# Reading an antibody interface on a Streptomyces STAS domain

An isoleucine projects from a helix of the target, a STAS domain-containing protein from Streptomyces, and both chains of the starting antibody Fv gather hydrophobic side chains around it.

Target sequence: MSLPSYPLAGRRVIKVYDVIDIGTMARVESELFPLIRDCSARGVVIDLHAPLLTSTGIDLLLAARDLAVRHGLAWSVVARRPAPHRVTAITGTTYALGLCADLKDALRIATPPTGRC

Starting design: VH: QVQLQQSGPGLVKPSQTLSLTCGISGDSIPGSIILDNWLRQSPSRGLEWLGRTLVSDNPRNDYAVSMKSRITINPDTSRNQFSLQLNSVTPEDTAVYYCARIELDVDEDEYRLYAVWGRGTLVTVSS VL: QSVLTQPPSASGTPGQRVTISCSGSSSNIGSSGVNWYQQVPGKPPKLLIYYNDDRPSGVSDRFSGSKSGTSASLAISGLQSEDEADYYCEAWDDSLSGIVFGGGTKLTVL

Predicted starting complex, target first:
Amino acid sequence: MSLPSYPLAGRRVIKVYDVIDIGTMARVESELFPLIRDCSARGVVIDLHAPLLTSTGIDLLLAARDLAVRHGLAWSVVARRPAPHRVTAITGTTYALGLCADLKDALRIATPPTGRC
Amino acid sequence: QVQLQQSGPGLVKPSQTLSLTCGISGDSIPGSIILDNWLRQSPSRGLEWLGRTLVSDNPRNDYAVSMKSRITINPDTSRNQFSLQLNSVTPEDTAVYYCARIELDVDEDEYRLYAVWGRGTLVTVSS
Amino acid sequence: QSVLTQPPSASGTPGQRVTISCSGSSSNIGSSGVNWYQQVPGKPPKLLIYYNDDRPSGVSDRFSGSKSGTSASLAISGLQSEDEADYYCEAWDDSLSGIVFGGGTKLTVL
Repeated sequence: MSLPSYPLAGRRVIKVYDVIDIGTMARVESELFPLIRDCSARGVVIDLHAPLLTSTGIDLLLAARDLAVRHGLAWSVVARRPAPHRVTAITGTTYALGLCADLKDALRIATPPTGRC
Repeated sequence: QVQLQQSGPGLVKPSQTLSLTCGISGDSIPGSIILDNWLRQSPSRGLEWLGRTLVSDNPRNDYAVSMKSRITINPDTSRNQFSLQLNSVTPEDTAVYYCARIELDVDEDEYRLYAVWGRGTLVTVSS
Repeated sequence: QSVLTQPPSASGTPGQRVTISCSGSSSNIGSSGVNWYQQVPGKPPKLLIYYNDDRPSGVSDRFSGSKSGTSASLAISGLQSEDEADYYCEAWDDSLSGIVFGGGTKLTVL
């Protein structure tokens, strides 16, 4: 029932395949937030495979980021699909979300984030 | 479609607080990403962004660095409006103030951005 | 001083093509999408181009945008007298955590 996750280079990589929207947000939150609260690594990377980023998705990811920061964890998001990159570029939310093009860039981010990927 | 109606005083004395309200009428696109902005324009400074709210259950505000110490933007979804407060104004704050709603409607293969601006409110800061 | 640099003026004759440049940096145009606005005197700005080269509904395909590196360009083909206006570029700046504008370009149709 938990989101797929694995360790990489001192981070917990958590994979999200579903579009985060009104219909999925409660389940994604219930699976994601415990992984962040109980994380023993130095940080979290959200490996976002979802084809879309909605306003609900931005909201949930920002809440997850705030939780990670409260726990002293590094935070980044890797978006695999083009639409999330366009959405964050158009809305100017790339830095707030910690959005990166790939895992290499995501793994360079220190705690807390101090720049763009 | 969405329309914006601005209200607020056109004259404010130095050191007082400038307060403006932007009313929103019409239907937003369901599921769109909504950003509600305040901007201003003057001959000396041109077009300036002041700040915005990402409209959601957990709103996030971004403020221009130059304004952070003096500005507050308050969404009020129950009244379909959002407001600007700018504290400790000086004559350099004299400008036409605009509110603007940006909506981004996205699916996997397409996206559309809609932008609606208020008509503007001239605010003069003078004794 | 505007964060984004535009020429203060541009001109052309009806039917011609005019371009307006916008110069920024790696923290804004180099990392973010560029929007363009048209402002007719006495009116608020109107969105012409968003995310470098996309047009909102109702904007003529005579308007096109492009971006290369840290610079952007607005092109107006088939110039018409109603194109006479001020034009502004705009982008999000990561280092300032906010939206930045160009100083505007006054386009005159001769």

Every structure and effect on binding described here comes from computation, not experiment. Binder residues carry the prefix VH or VL and are numbered sequentially along each chain, while residues without a prefix belong to the target. Each mutant is made from, and compared with, the current lead.

## CDR-H3 and CDR-L3

Q: VH E110D shortens a CDR-H3 glutamate that has no lasting contact with the target. Is this mutant predicted to bind worse than the starting design?

A: No, it is predicted to bind better, and it becomes the current lead. The aspartate makes no steady contact either, so the contacts do not explain the gain.

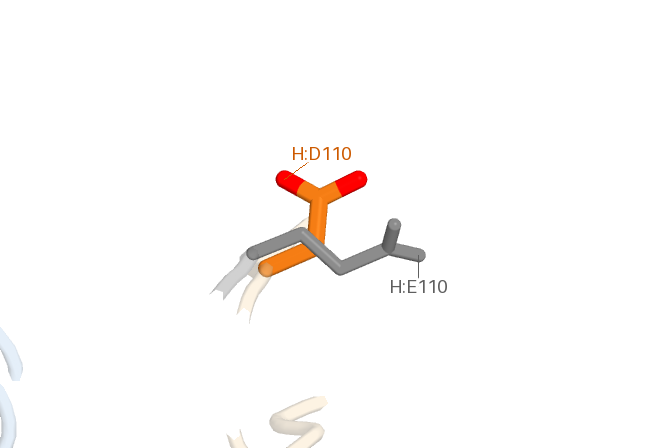
VH E110D, with the old side chain gray and the new one orange; target residues, blue in other close-ups, are too distant to be drawn. Each close-up shows one of several predicted models, with close polar atoms joined by dashes; the text counts only contacts that most of the models share.

Q: VH L104, in CDR-H3, rests against V87 and I90. How would you characterise the impact of VH L104K on the bound state?

A: The modelled bound state is greatly destabilised, and leucine stays. No reliable pose emerges for the mutant. The likely difficulty is burying a charge against nonpolar side chains that cannot replace its surrounding water.

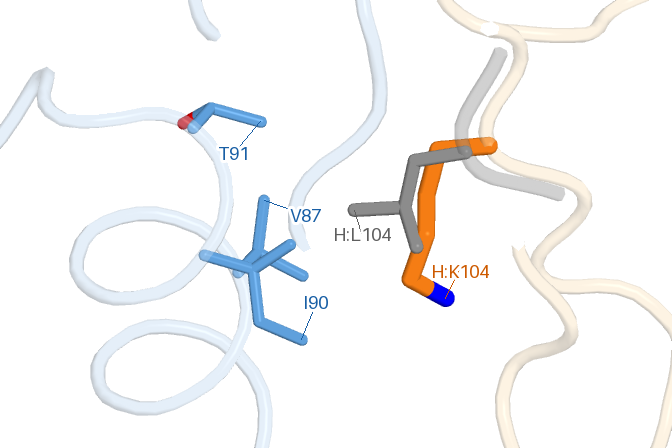
VH L104K laid onto the earlier pose, beside target V87, I90 and T91.

Q: VL W92, in CDR-L3, lies against the target's G92. Will VL W92F let the binder engage the target more strongly?

A: No, about as strongly in the prediction, so the lead keeps tryptophan. Phenylalanine also covers G92, which suggests that a smaller ring suffices over this exposed backbone.

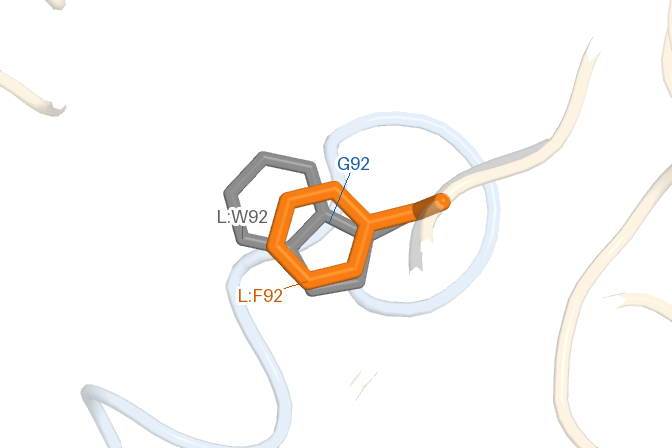
VL W92F beside target G92.

## The VH loops along the target helices

Q: VH S56, in CDR-H2, hydrogen-bonds to D59. What effect does VH S56T have on affinity?

A: Predicted affinity increases greatly, and this substitution joins VH E110D in the current lead. Threonine keeps the hydrogen bond and also packs against D59, while nearby VH N58 gains its own hydrogen bond to that aspartate. The added methyl group plausibly improves the fit and steadies the loop, positioning both donors.

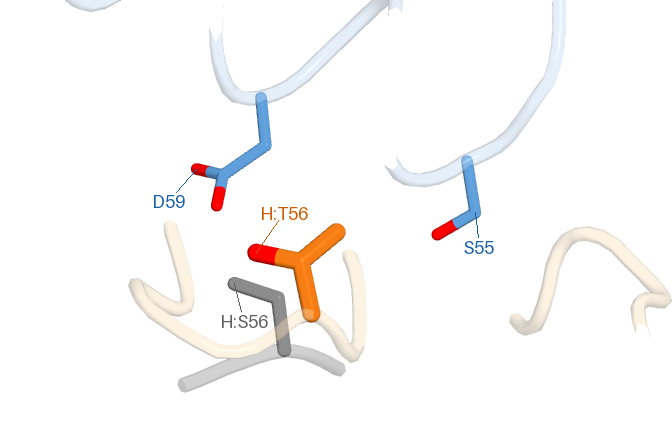
VH S56T beside target S55 and D59.

Q: VH L35, in CDR-H1, leans on T91. Does VH L35S weaken binding?

A: Yes, predicted binding is much weaker, and the substitution is dropped. Serine finds no steady partner, and the binder shifts. VH I33 leaves T54, S55 and I58 for I90, VH R52 gains a hydrogen bond to the I90 backbone, and VH L54 meets T91. Leucine's nonpolar bulk probably helps hold the original alignment.

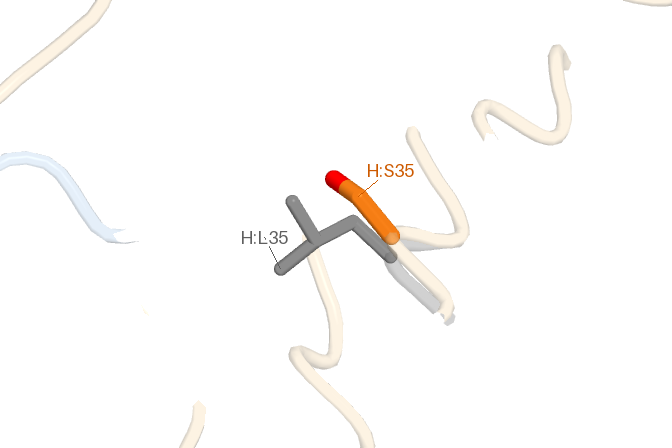
VH L35S, with the old binder laid onto the new pose and no target residue near enough to draw.

Q: VH L104M replaces the leucine on V87 and I90 with another hydrophobic residue. Is this mutant worse at binding the target than the current lead?

A: Yes, it is predicted to be far worse and is set aside. Methionine touches the same residues, so the contacts alone do not explain the loss. Its flexible, unbranched chain may fit less snugly and cost more to immobilise.

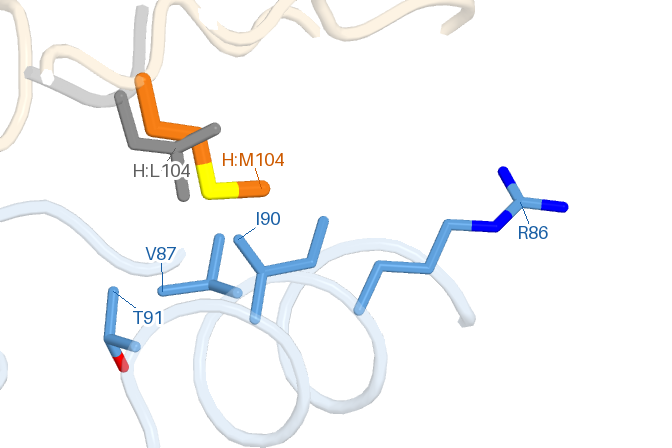
VH L104M beside target R86, V87, I90 and T91.

Q: VH L54, in CDR-H2, only grazes I58 and L62. Is the VH L54N mutant worse at binding than the current lead?

A: Yes, far worse by computation, so leucine remains. Asparagine forms a hydrogen bond to D59, but VH N58 loses its own. The substitution seems merely to exchange donors while removing nonpolar surface near I58 and L62.

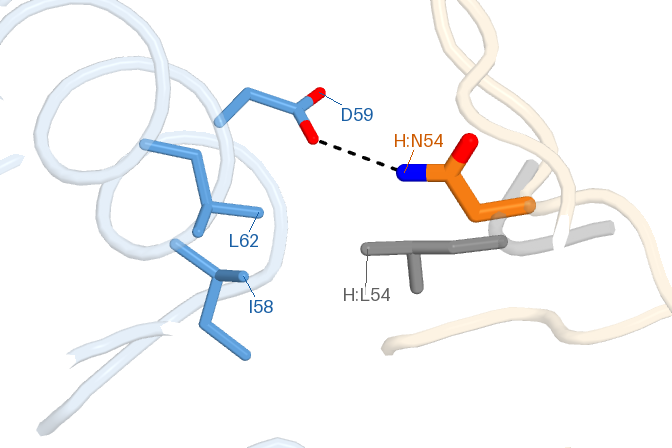
VH L54N beside target I58, D59 and L62.

## The flanks of the hydrophobic patch

Q: VH E108, in CDR-H3, touches P51, forms a salt bridge with R81 and makes a backbone hydrogen bond to R86. How does VH E108L affect the bound state?

A: Its computed stability is essentially unaltered, and the lead keeps glutamate. Leucine retains only the P51 contact. The polar interactions may contribute little overall, perhaps because they barely repay the cost of drawing glutamate out of water.

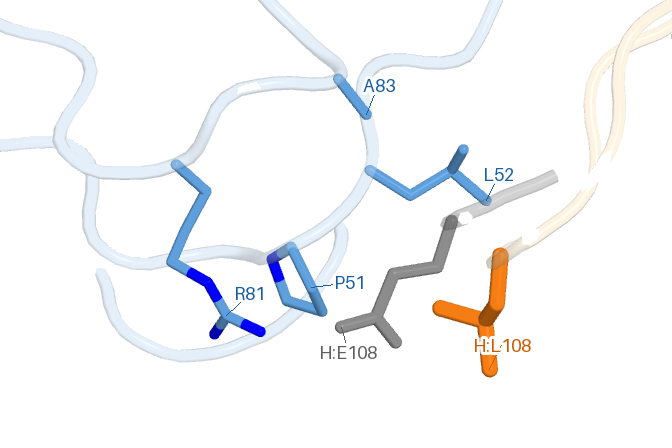
VH E108L beside target P51, L52, R81 and A83.

Q: VL Y51, in CDR-L2, lies across R86, A89 and I90. Will removing its hydroxyl through VL Y51F let the binder engage more strongly?

A: No, less strongly in the model, and tyrosine is retained. Phenylalanine touches only I90. Elsewhere, VH L35 gains contact with I90, and VH R52 packs against T91 and trades its backbone partner G92 for I90. VH I33 loses I58, and VH N58 loses its bond to D59. The hydroxyl may help seat the ring, and with it the wider interface.

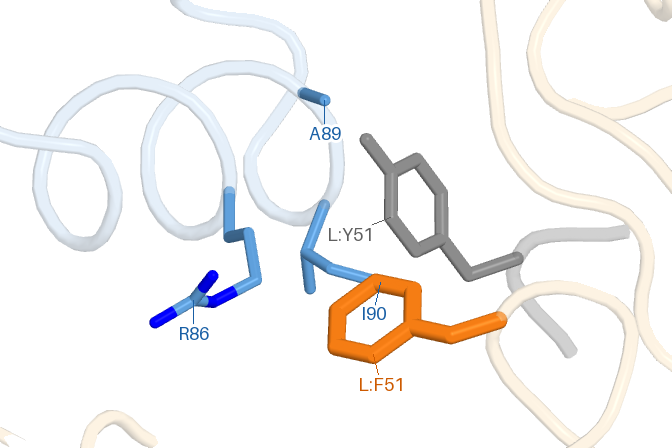
VL Y51F beside target R86, A89 and I90.

Q: VH L35V replaces the leucine on T91 with a shorter hydrophobic residue. What is the effect on affinity?

A: Predicted affinity decreases sharply, and the lead is unchanged. Valine still touches T91, and VH L54 gains contact with T93. Together with the serine result, this suggests that the position needs leucine's reach and shape, beyond simply being nonpolar.

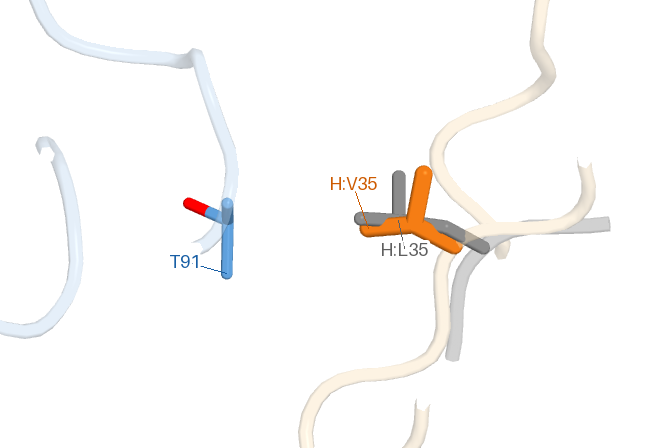
VH L35V beside target T91.

Q: VH I33, in CDR-H1, nestles against T54, S55 and I58. Does VH I33V weaken binding?

A: Yes, it is expected to, so isoleucine stays. Valine keeps S55 and I58 and picks up T91, but loses T54. Isoleucine's extra carbon probably fills this space more completely.

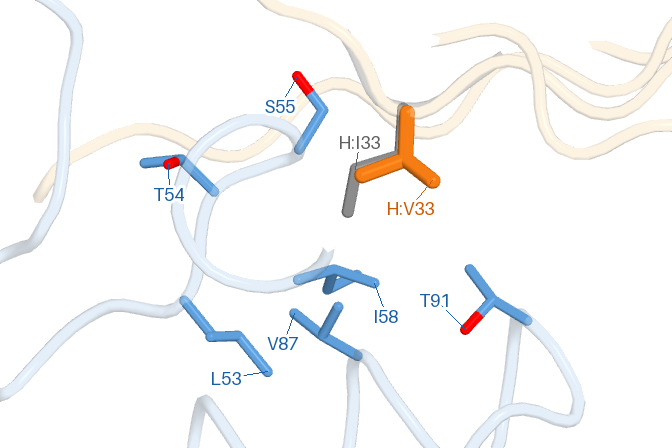
VH I33V among target L53, T54, S55, I58, V87 and T91.

## The acidic helix and its nonpolar neighbour

Q: VH R60, in CDR-H2, lies against L62 and forms a salt bridge with D66 in the current lead. Is the VH R60K mutant worse at binding the target?

A: Yes, it is predicted to be worse and is not kept. Lysine preserves the L62 contact but loses the salt bridge despite its positive charge. Arginine's longer reach and broad guanidinium group probably suit D66 better.

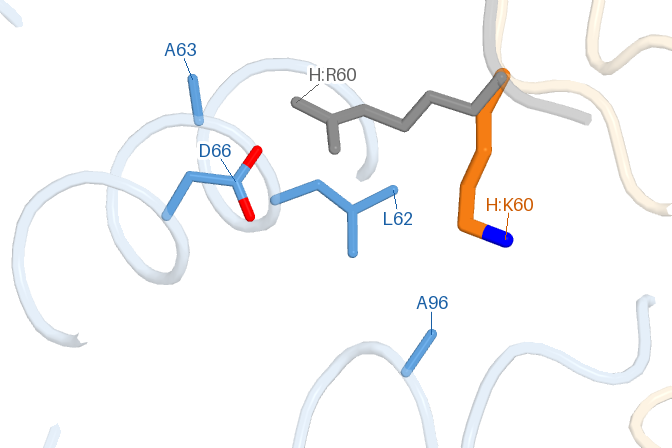
VH R60K beside target L62, A63, D66 and A96.

Q: VH R60D reverses the charge of the same residue on L62 and D66. Does this mutant bind worse than the current lead?

A: Yes, far worse in the prediction, and arginine again stays. The mutant cannot be placed on the target with confidence. Aspartate likely gives up the packing on L62 and brings negative charge toward an already acidic surface.

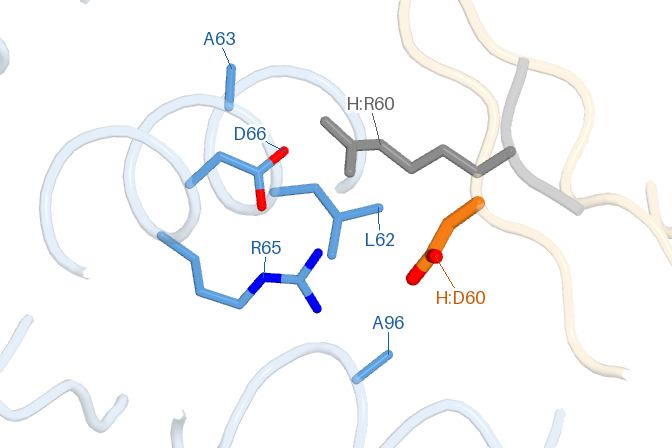
VH R60D beside target L62, A63, R65, D66 and A96.

Q: VH L104V shortens the side chain that meets V87 and I90. How would you describe its impact on the bound state?

A: The modelled bound state is strongly destabilised, and the substitution is discarded. Valine loses V87 and only brushes I90 and T91, while VH I33 gains contact with T91. Since lysine and methionine also fare badly, this patch appears to select for leucine's combination of length, branching and hydrophobicity.

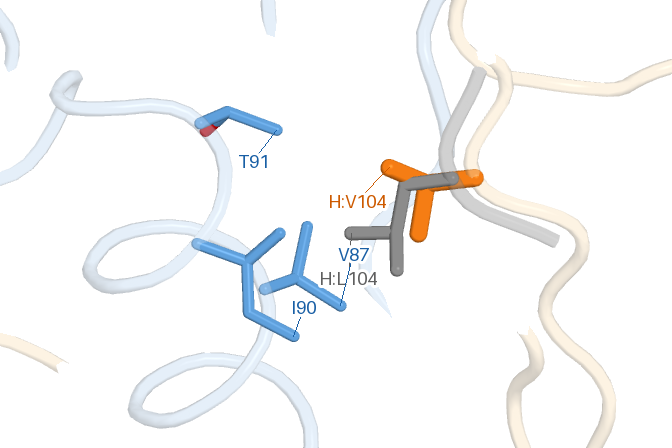
VH L104V beside target V87, I90 and T91.

Q: VH N58, in CDR-H2, hydrogen-bonds to D59. Will VH N58D let the binder engage the target more strongly?

A: No, it is predicted to engage far less strongly, so asparagine remains. Aspartate has nearly the same shape but lacks the amide donor and puts a negative charge close to D59. An attraction probably becomes a repulsion.

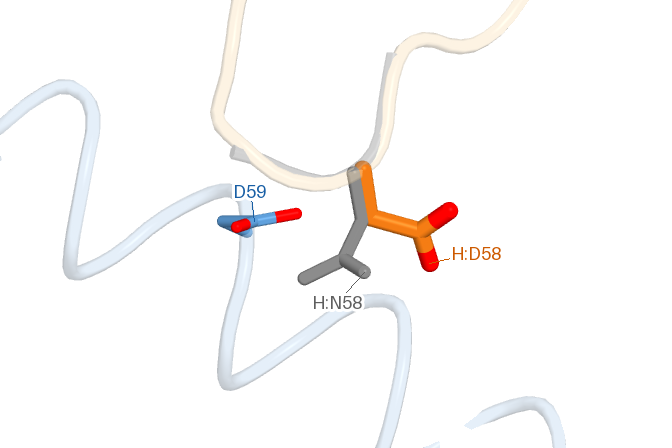
VH N58D beside target D59.

## The whole interface

The best design carries VH E110D and VH S56T. It is predicted to bind far better than the starting design, with a confidently modelled interface.

Final design: VH: QVQLQQSGPGLVKPSQTLSLTCGISGDSIPGSIILDNWLRQSPSRGLEWLGRTLVTDNPRNDYAVSMKSRITINPDTSRNQFSLQLNSVTPEDTAVYYCARIELDVDEDDYRLYAVWGRGTLVTVSS VL: QSVLTQPPSASGTPGQRVTISCSGSSSNIGSSGVNWYQQVPGKPPKLLIYYNDDRPSGVSDRFSGSKSGTSASLAISGLQSEDEADYYCEAWDDSLSGIVFGGGTKLTVL

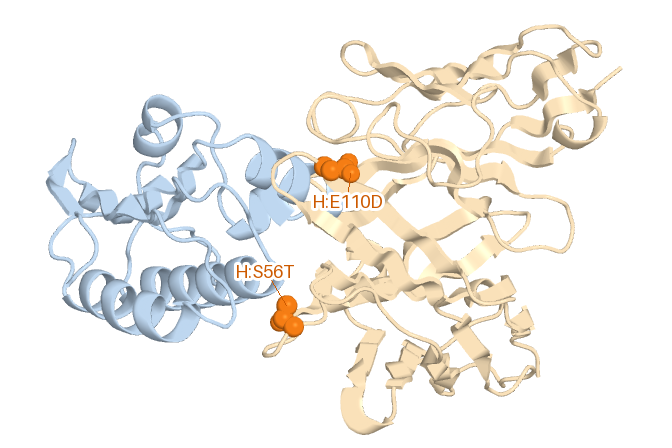
The final complex, with the target pale blue, the binder pale orange and the substituted side chains VH T56 and VH D110 as orange spheres.

On the helix bearing V87, I90 and T91, the predictions favor closely fitted side chains: leucine at VH 104 and VH 35, and tyrosine at VL 51. Isoleucine is preferred at VH 33, against T54, S55 and I58. On the acidic helix, they favor neutral hydrogen-bond donors facing D59, namely threonine at VH 56 and asparagine at VH 58, with leucine nearby at VH 54 and arginine at VH 60 reaching D66.

VL 92 tolerates phenylalanine and VH 108 tolerates leucine, while aspartate is preferred at VH 110 for no evident structural reason. The predictions argue against negative charge facing D59 or D66, polar replacements for the interface leucines, and even conservative changes of shape at VH 33, VH 35 and VH 104.